# Interface mutations in a minibinder for a bacterial response regulator

The target was a DNA-binding response regulator from Enterobacteriaceae.

Target sequence: MISKKIIRIYVITDNYFLYYGIRELIYDSKVFESYTYNVEQTTKLPALIFYHKYHTQDIIITDNFLHCYAVSKYRPEKTLILPCNYDLDKYIECFNDLTNQDYLHSALYFKKLSSKETLLLTLFSEGATDDKIAIMLNITKKTISSHRRNILQKLNLKNRHELYMYALATKEGLYEHV

Starting binder sequence: DEEEEARARAVEFLQELFQLFLKAVRRSGGGGSSEADRDELFRQFLSELFETFDEDEVADFFKE

Here is the predicted structure of the unmutated complex.
Amino acid sequence: MISKKIIRIYVITDNYFLYYGIRELIYDSKVFESYTYNVEQTTKLPALIFYHKYHTQDIIITDNFLHCYAVSKYRPEKTLILPCNYDLDKYIECFNDLTNQDYLHSALYFKKLSSKETLLLTLFSEGATDDKIAIMLNITKKTISSHRRNILQKLNLKNRHELYMYALATKEGLYEHV
Amino acid sequence: DEEEEARARAVEFLQELFQLFLKAVRRSGGGGSSEADRDELFRQFLSELFETFDEDEVADFFKE
Repeated sequence: MISKKIIRIYVITDNYFLYYGIRELIYDSKVFESYTYNVEQTTKLPALIFYHKYHTQDIIITDNFLHCYAVSKYRPEKTLILPCNYDLDKYIECFNDLTNQDYLHSALYFKKLSSKETLLLTLFSEGATDDKIAIMLNITKKTISSHRRNILQKLNLKNRHELYMYALATKEGLYEHV
Repeated sequence: DEEEEARARAVEFLQELFQLFLKAVRRSGGGGSSEADRDELFRQFLSELFETFDEDEVADFFKE
């Protein structure tokens, strides 16, 4: 009786070429030969994340902060979450960690923010007004608005409400940069 | 039984997410306080839910 470990791999994107590239990387990789696995393209987080008892390992590739937030709340530590913008070498490196059992839950890592951007997120999460931030940091409201736009782009956030949701979730410790 | 537990977790998560959304609106300096503004905010939340999560889970969240 032979039982391989099961890995479910979800590439959450509407970009078929990204999905195809990752799928081919996985098919060509010797890392996955010892597993029963499936690579799916989806546009939405699978409901499976709420069935923690039946999942041994999942790999979720996404740029969406809400996917990371959900995984942080409800998935066991064996879920690997990766961004969509790695090069091939970085994906291979992460997959090798999977087989070495030094598996890291990386739900928090999207892109590094500058020290100023991190400070602004903290102030946003505390409810500081733009007037107050302008005084504290000796910058204009126009500059604060520009930083918000840059942070939105870096984190692939869709709107102002997602930015403040991200800031609040980070303050609560649901995301920790590794 | 396990499906029921998973469904309960999904509902709990969506409730928490909605509370996070409301807090974010308050922290962002929220728009006007009219009913039209509240309806638009709720519509935005629903749109994000349907773009992000499975329709079955979202539908269960709105059951009474």

All structures, and all gains, losses and neutral effects on binding, were computed rather than measured.

## Helix 1 and the loop after helix 2

E16G+A24P appeared detrimental to predicted binding. In the starting binder's helix 1, E16 formed a salt bridge with target K73, and A24 lay against target Y164 and M165. The design could not be placed reliably on the target. Glycine cannot form that bridge, and both glycine and proline tend to destabilize helices, so either mutation could have been responsible.

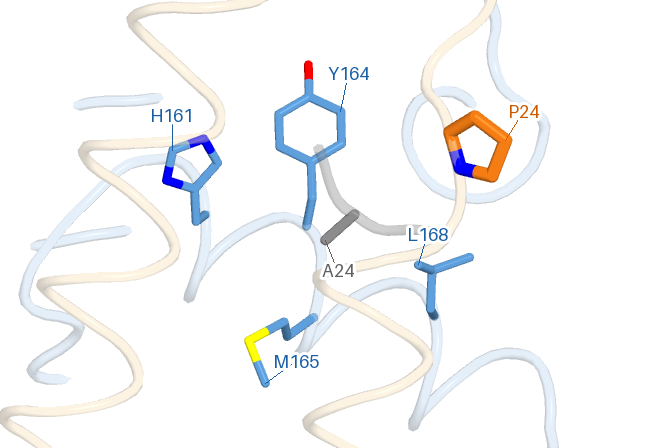
A24P near target H161, Y164, M165 and L168, overlaid on the earlier pose, with the old side chain gray, the new one orange and target residues blue. Dashes in these pictures mark polar contacts in a single prediction; the text counts only contacts that most of the models share.

With R9G+E51D in place, predicted binding was about the same as for the parent sequence, which was retained. Binder R9 had hydrogen-bonded to target H52 and the target F50 backbone, and binder E51 had paired with target K158. Both replacements only grazed the target. Those bonds may have been dispensable, or offset by new contacts such as a hydrogen bond from binder E16 to target Y69.

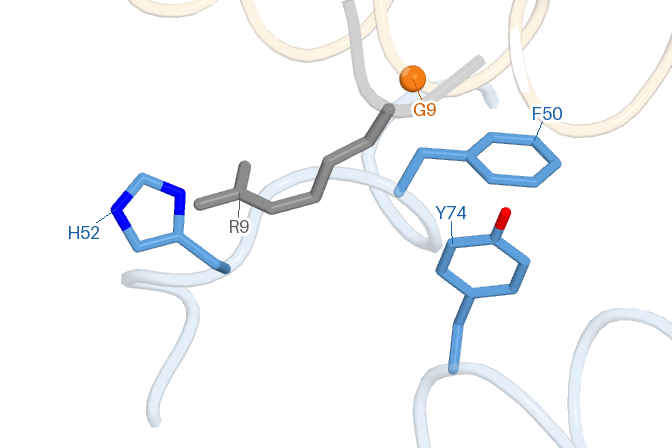
R9G beside target F50, H52 and Y74.

Upon F53D+E55K, the complex was predicted to form less readily, and no dependable pose emerged. Binder F53, in the loop after helix 2, had rested on target L45 and A70, a nonpolar surface ill suited to aspartate. Binder E55 had only brushed target K44, but a lysine there might have been repelled.

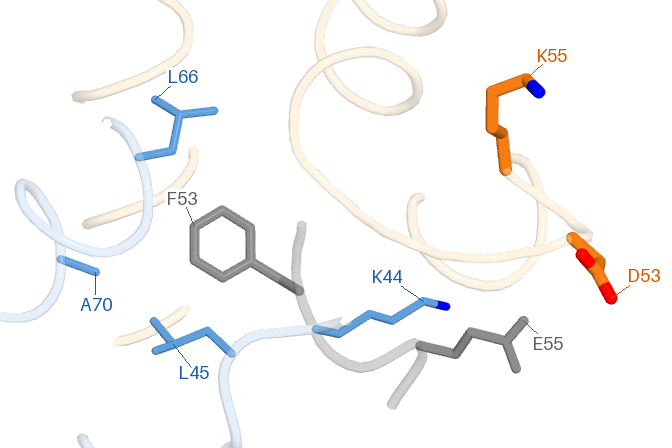
F53D+E55K near target K44, L45, L66 and A70, overlaid on the earlier pose.

A10M+K23R was expected to strengthen the complex greatly, and this design became the parent sequence. Like the alanine before it, binder M10 packed against target F50, but offered a larger nonpolar surface. Binder K23 had lain against target L168, whereas R23 formed a salt bridge with target E172. Both changes plausibly helped, though neither was tested alone.

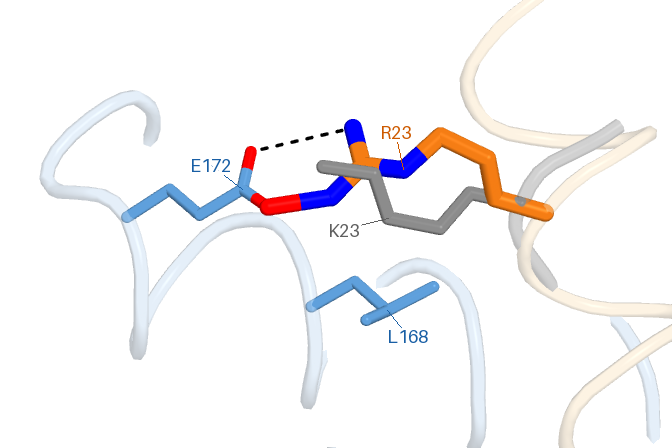
K23R beside target L168 and E172.

## The ends of helices 1 and 2

G31N+T52N appeared highly detrimental to predicted binding. Binder position 31 made no lasting contact before or after. Binder T52 had shared a backbone hydrogen bond with target L45 and packed against target L45 and H67, all of which N52 lost. Threonine's branched side chain may have held the backbone in position for this pairing.

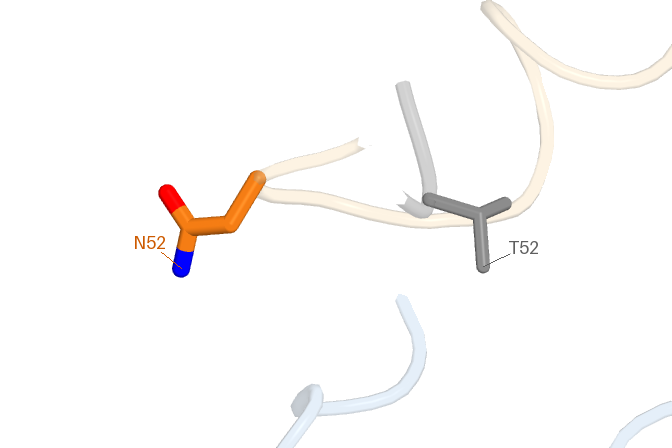
T52N, with the old binder overlaid on the new pose and no target residue near enough to draw.

With R27I+S28M in place, predicted binding was stronger than for the parent sequence, and both mutations were carried forward. Binder I27 gave up arginine's hydrogen bond to the target S125 backbone but packed against target S125, G127, Y164 and L168. Binder M28 lost a hydrogen bond to target R160 while extending its packing from target R160 and Y164 to H161. The patch around target Y164 seemed to favor nonpolar bulk over these polar contacts.

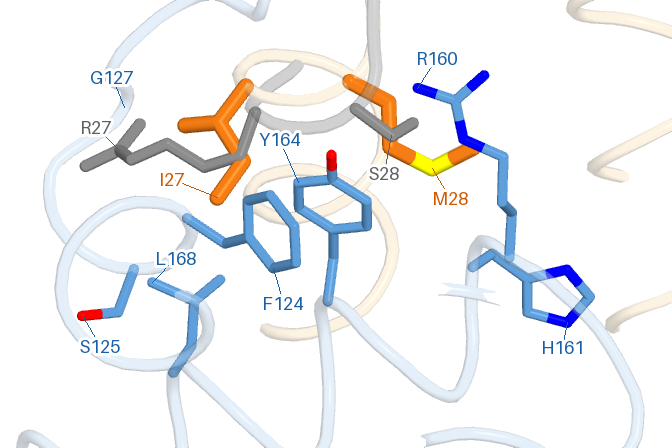
R27I+S28M among target S125, G127, R160, H161, Y164 and L168.

Upon E2K+F45L, the modelled complex formed much less readily. Binder K2 still touched target Y51 but no longer target K53, whose charge it now shared. In helix 2, binder F45 had packed against target M165, whereas the smaller leucine only skimmed target H161. Repulsion, lost packing or both could have accounted for the decline.

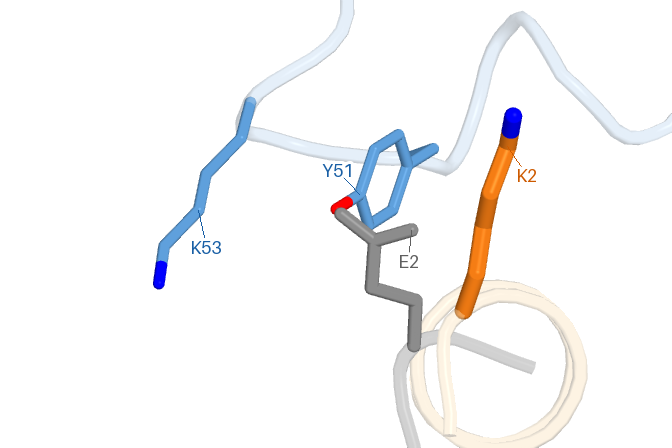
E2K beside target Y51 and K53.

L49A+F50A was expected to weaken the complex greatly. Direct contacts explained little: binder L49 had scarcely reached target L66, and binder A50 preserved the backbone hydrogen bond to target K44. Packing was lost elsewhere, at binder F13, L20 and F45, suggesting that the two large side chains had supported the binder's own fold.

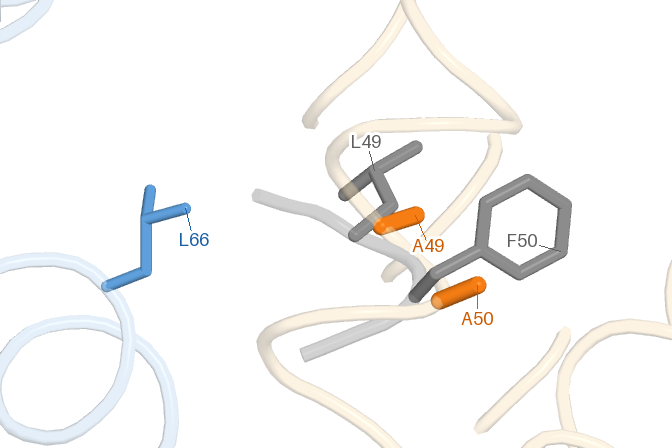
L49A+F50A near target L66.

## The faces around target Y69 and M165

L20F+F53W appeared highly detrimental to predicted binding. Binder L20 had bridged target Y69, M165 and L168, whereas phenylalanine traded Y69 for target A169. Binder W53 retained packing on target F50 but lost the backbone hydrogen bond to target K44. Binder E16 also lost its bond to target Y69, so the larger rings may have displaced their neighbors.

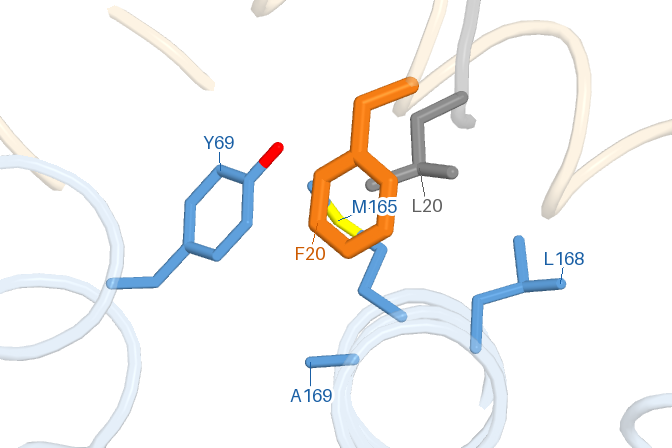
L20F among target Y69, M165, L168 and A169.

With E16D+E48I in place, predicted binding was weaker than for the parent sequence. The shorter binder D16 hydrogen-bonded to target Y74, losing glutamate's links to target Y69 and K73. Binder I48 packed against target L66 and M165 but could not reproduce the hydrogen bonds from E48 to target N159 and H161. The new packing, and relief from the like charge of target E162, apparently did not compensate.

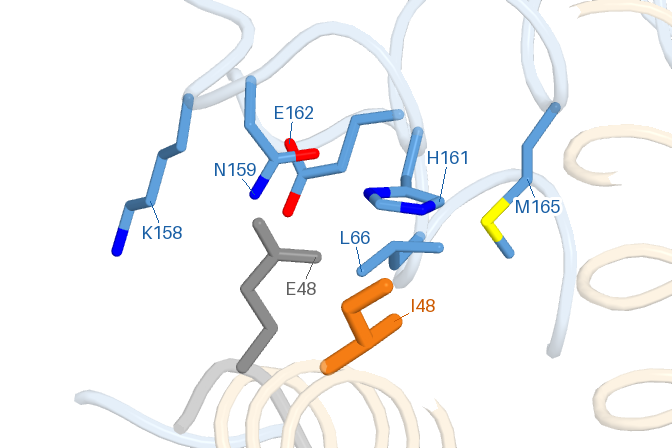
E48I among target L66, N159, H161, E162 and M165.

Upon F13Y+I27T+E48A, the complex was predicted to form much less readily. Binder Y13 kept most of phenylalanine's packing, apart from target K73, and hydrogen-bonded to the backbone of target L66 and A70. Binder T27 retained only target Y164 from isoleucine's contacts, and binder A48 lost the bonds to target N159 and H161. Reduced packing and a hydroxyl in a largely nonpolar site were both possible causes.

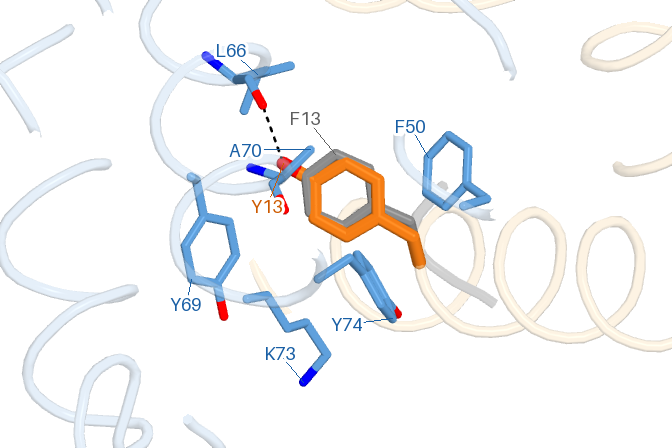
F13Y among target F50, L66, Y69, A70, K73 and Y74.

## The surfaces near target F50 and R160

R9N+M10Q+M28E was expected to weaken the complex. Binder N9 kept most of arginine's contacts but not target H52, and binder Q10 still lay against target F50. Binder E28 kept methionine's partners and added a salt bridge with target R160. Because R9 had been replaced earlier without net cost, the likelier cause was the exchange of the methionines for polar residues, which are costlier to bury.

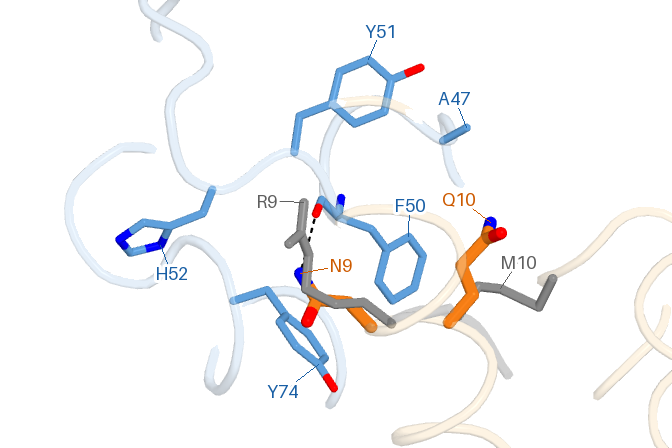
R9N+M10Q near target F50, Y51, H52 and Y74.

E3M+M10V+T52W appeared highly detrimental to predicted binding. Binder M3 packed against target Y51, which glutamate had hardly reached, and the shorter binder V10 still met target F50. Binder W52 kept the backbone bond to target L45, but its packing moved from target L45 and H67 toward E162. Tryptophan may have been too bulky there, although valine's poor helix propensity could also have contributed.

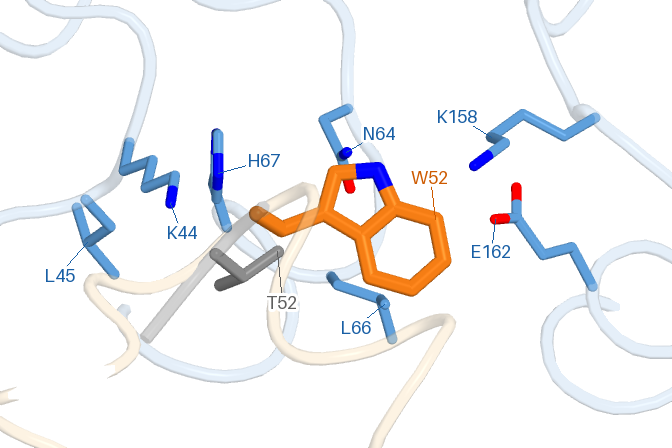
T52W among target K44, L45, L66, H67 and E162.

With G31N+L41A+E55D in place, predicted binding was stronger than for the parent sequence, and this design replaced it. Where glycine had made no lasting contact, binder N31 packed against target T129 and D130 and hydrogen-bonded to the D130 side chain and backbone. Binder A41 settled against target H161, which leucine had only grazed, and binder D55 preserved a salt bridge with target K44. The N31 bonds were a plausible source of the gain, but depended on context, having been absent in the G31N+T52N design.

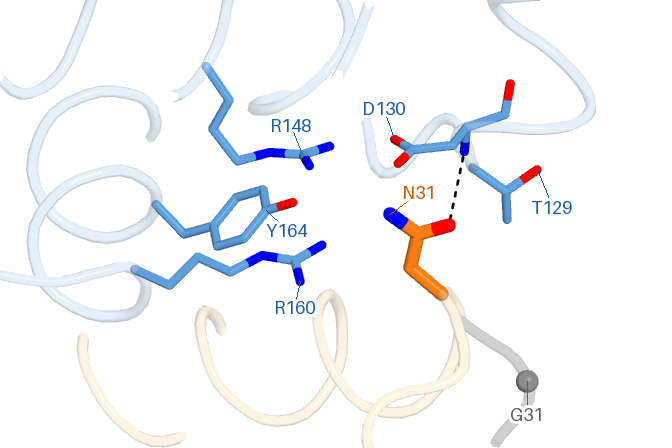
G31N near target T129, D130, R148, R160 and Y164, with the old binder overlaid on the new pose.

## The target helix bearing H161 and M165

Upon A24L+F45Q+E51L, the modelled complex formed much less readily. Binder L24 added target H161 and M165 to alanine's contact with target Y164, but nearby binder F21 lost target H161, possibly through crowding. Binder Q45 and L51 both disengaged, forfeiting packing on target M165 and hydrogen bonds to target N64 and H67, respectively. As with F45L, loss of the ring may have mattered.

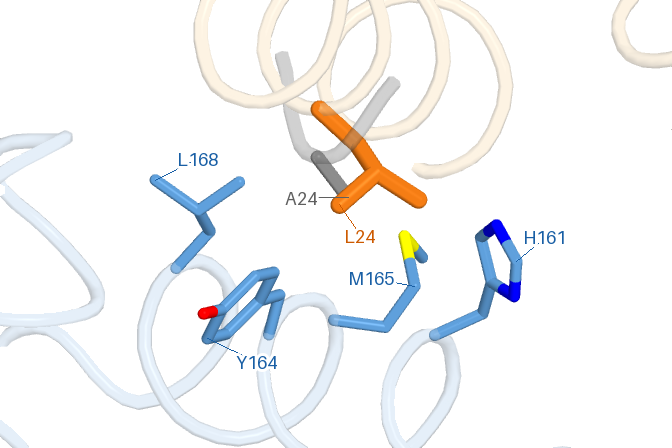
A24L among target H161, Y164, M165 and L168.

L20K+F45W+F50M was expected to weaken the complex. Binder K20 kept leucine's partners and added a hydrogen bond to target Y69 and a salt bridge with target E172. Binder W45 reached target H161 as well as M165, and binder M50 kept the backbone bond to target K44. These contacts did not explain the decline, which may have reflected partial burial of a charge or disturbed packing within the binder.

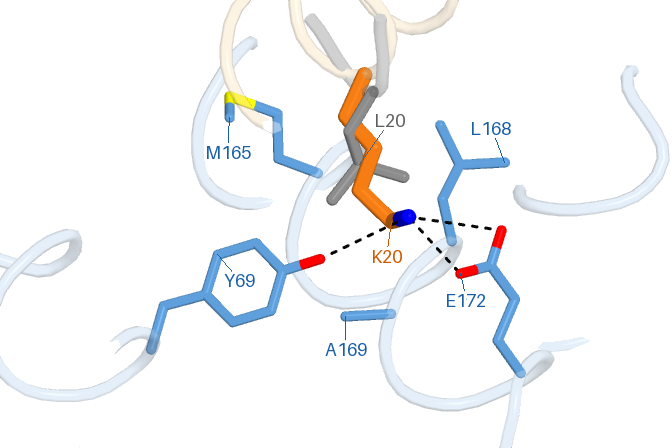
L20K among target Y69, M165, L168, A169 and E172.

## Preferences of the interface

The best design carried A10M+K23R+R27I+S28M+G31N+L41A+E55D. It had a confidently modelled interface and was predicted to bind far better than the starting binder.

Final binder sequence: DEEEEARARMVEFLQELFQLFLRAVRIMGGNGSSEADRDEAFRQFLSELFETFDDDEVADFFKE

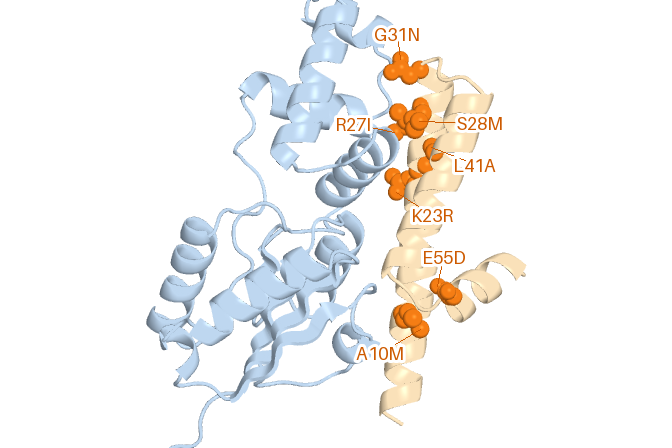
The final complex, with the target pale blue, the binder pale orange and side chains that differ from the start as orange spheres.

Because mutations were always combined, preferences at single positions remained inferences. The predictions favored a nonpolar stripe along binder helix 1: M10 and F13 against target F50, L17 and L20 against target Y69, and F21, a small A24, I27 and M28 against the target surface spanning H161 to L168. Binder F45 added an aromatic ring against target M165.

Around this stripe, they favored polar residues matched to target partners: a full-length glutamate at binder position 16 for Y69 and K73, arginine at 23 for E172, asparagine at 31 for D130, glutamate at 48 for N159 and H161, and an acid at 55 for K44. Threonine was preferred at binder position 52, where the backbone paired with target L45.

The predictions disfavored designs with glycine or proline in the middle of helix 1, polar residues in the nonpolar stripe, larger side chains at binder positions 20, 24, 52 or 53, or smaller ones at 45, 49 and 50. Added hydrogen bonds and salt bridges did not ensure better predicted binding, particularly when nonpolar residues were given up to make them.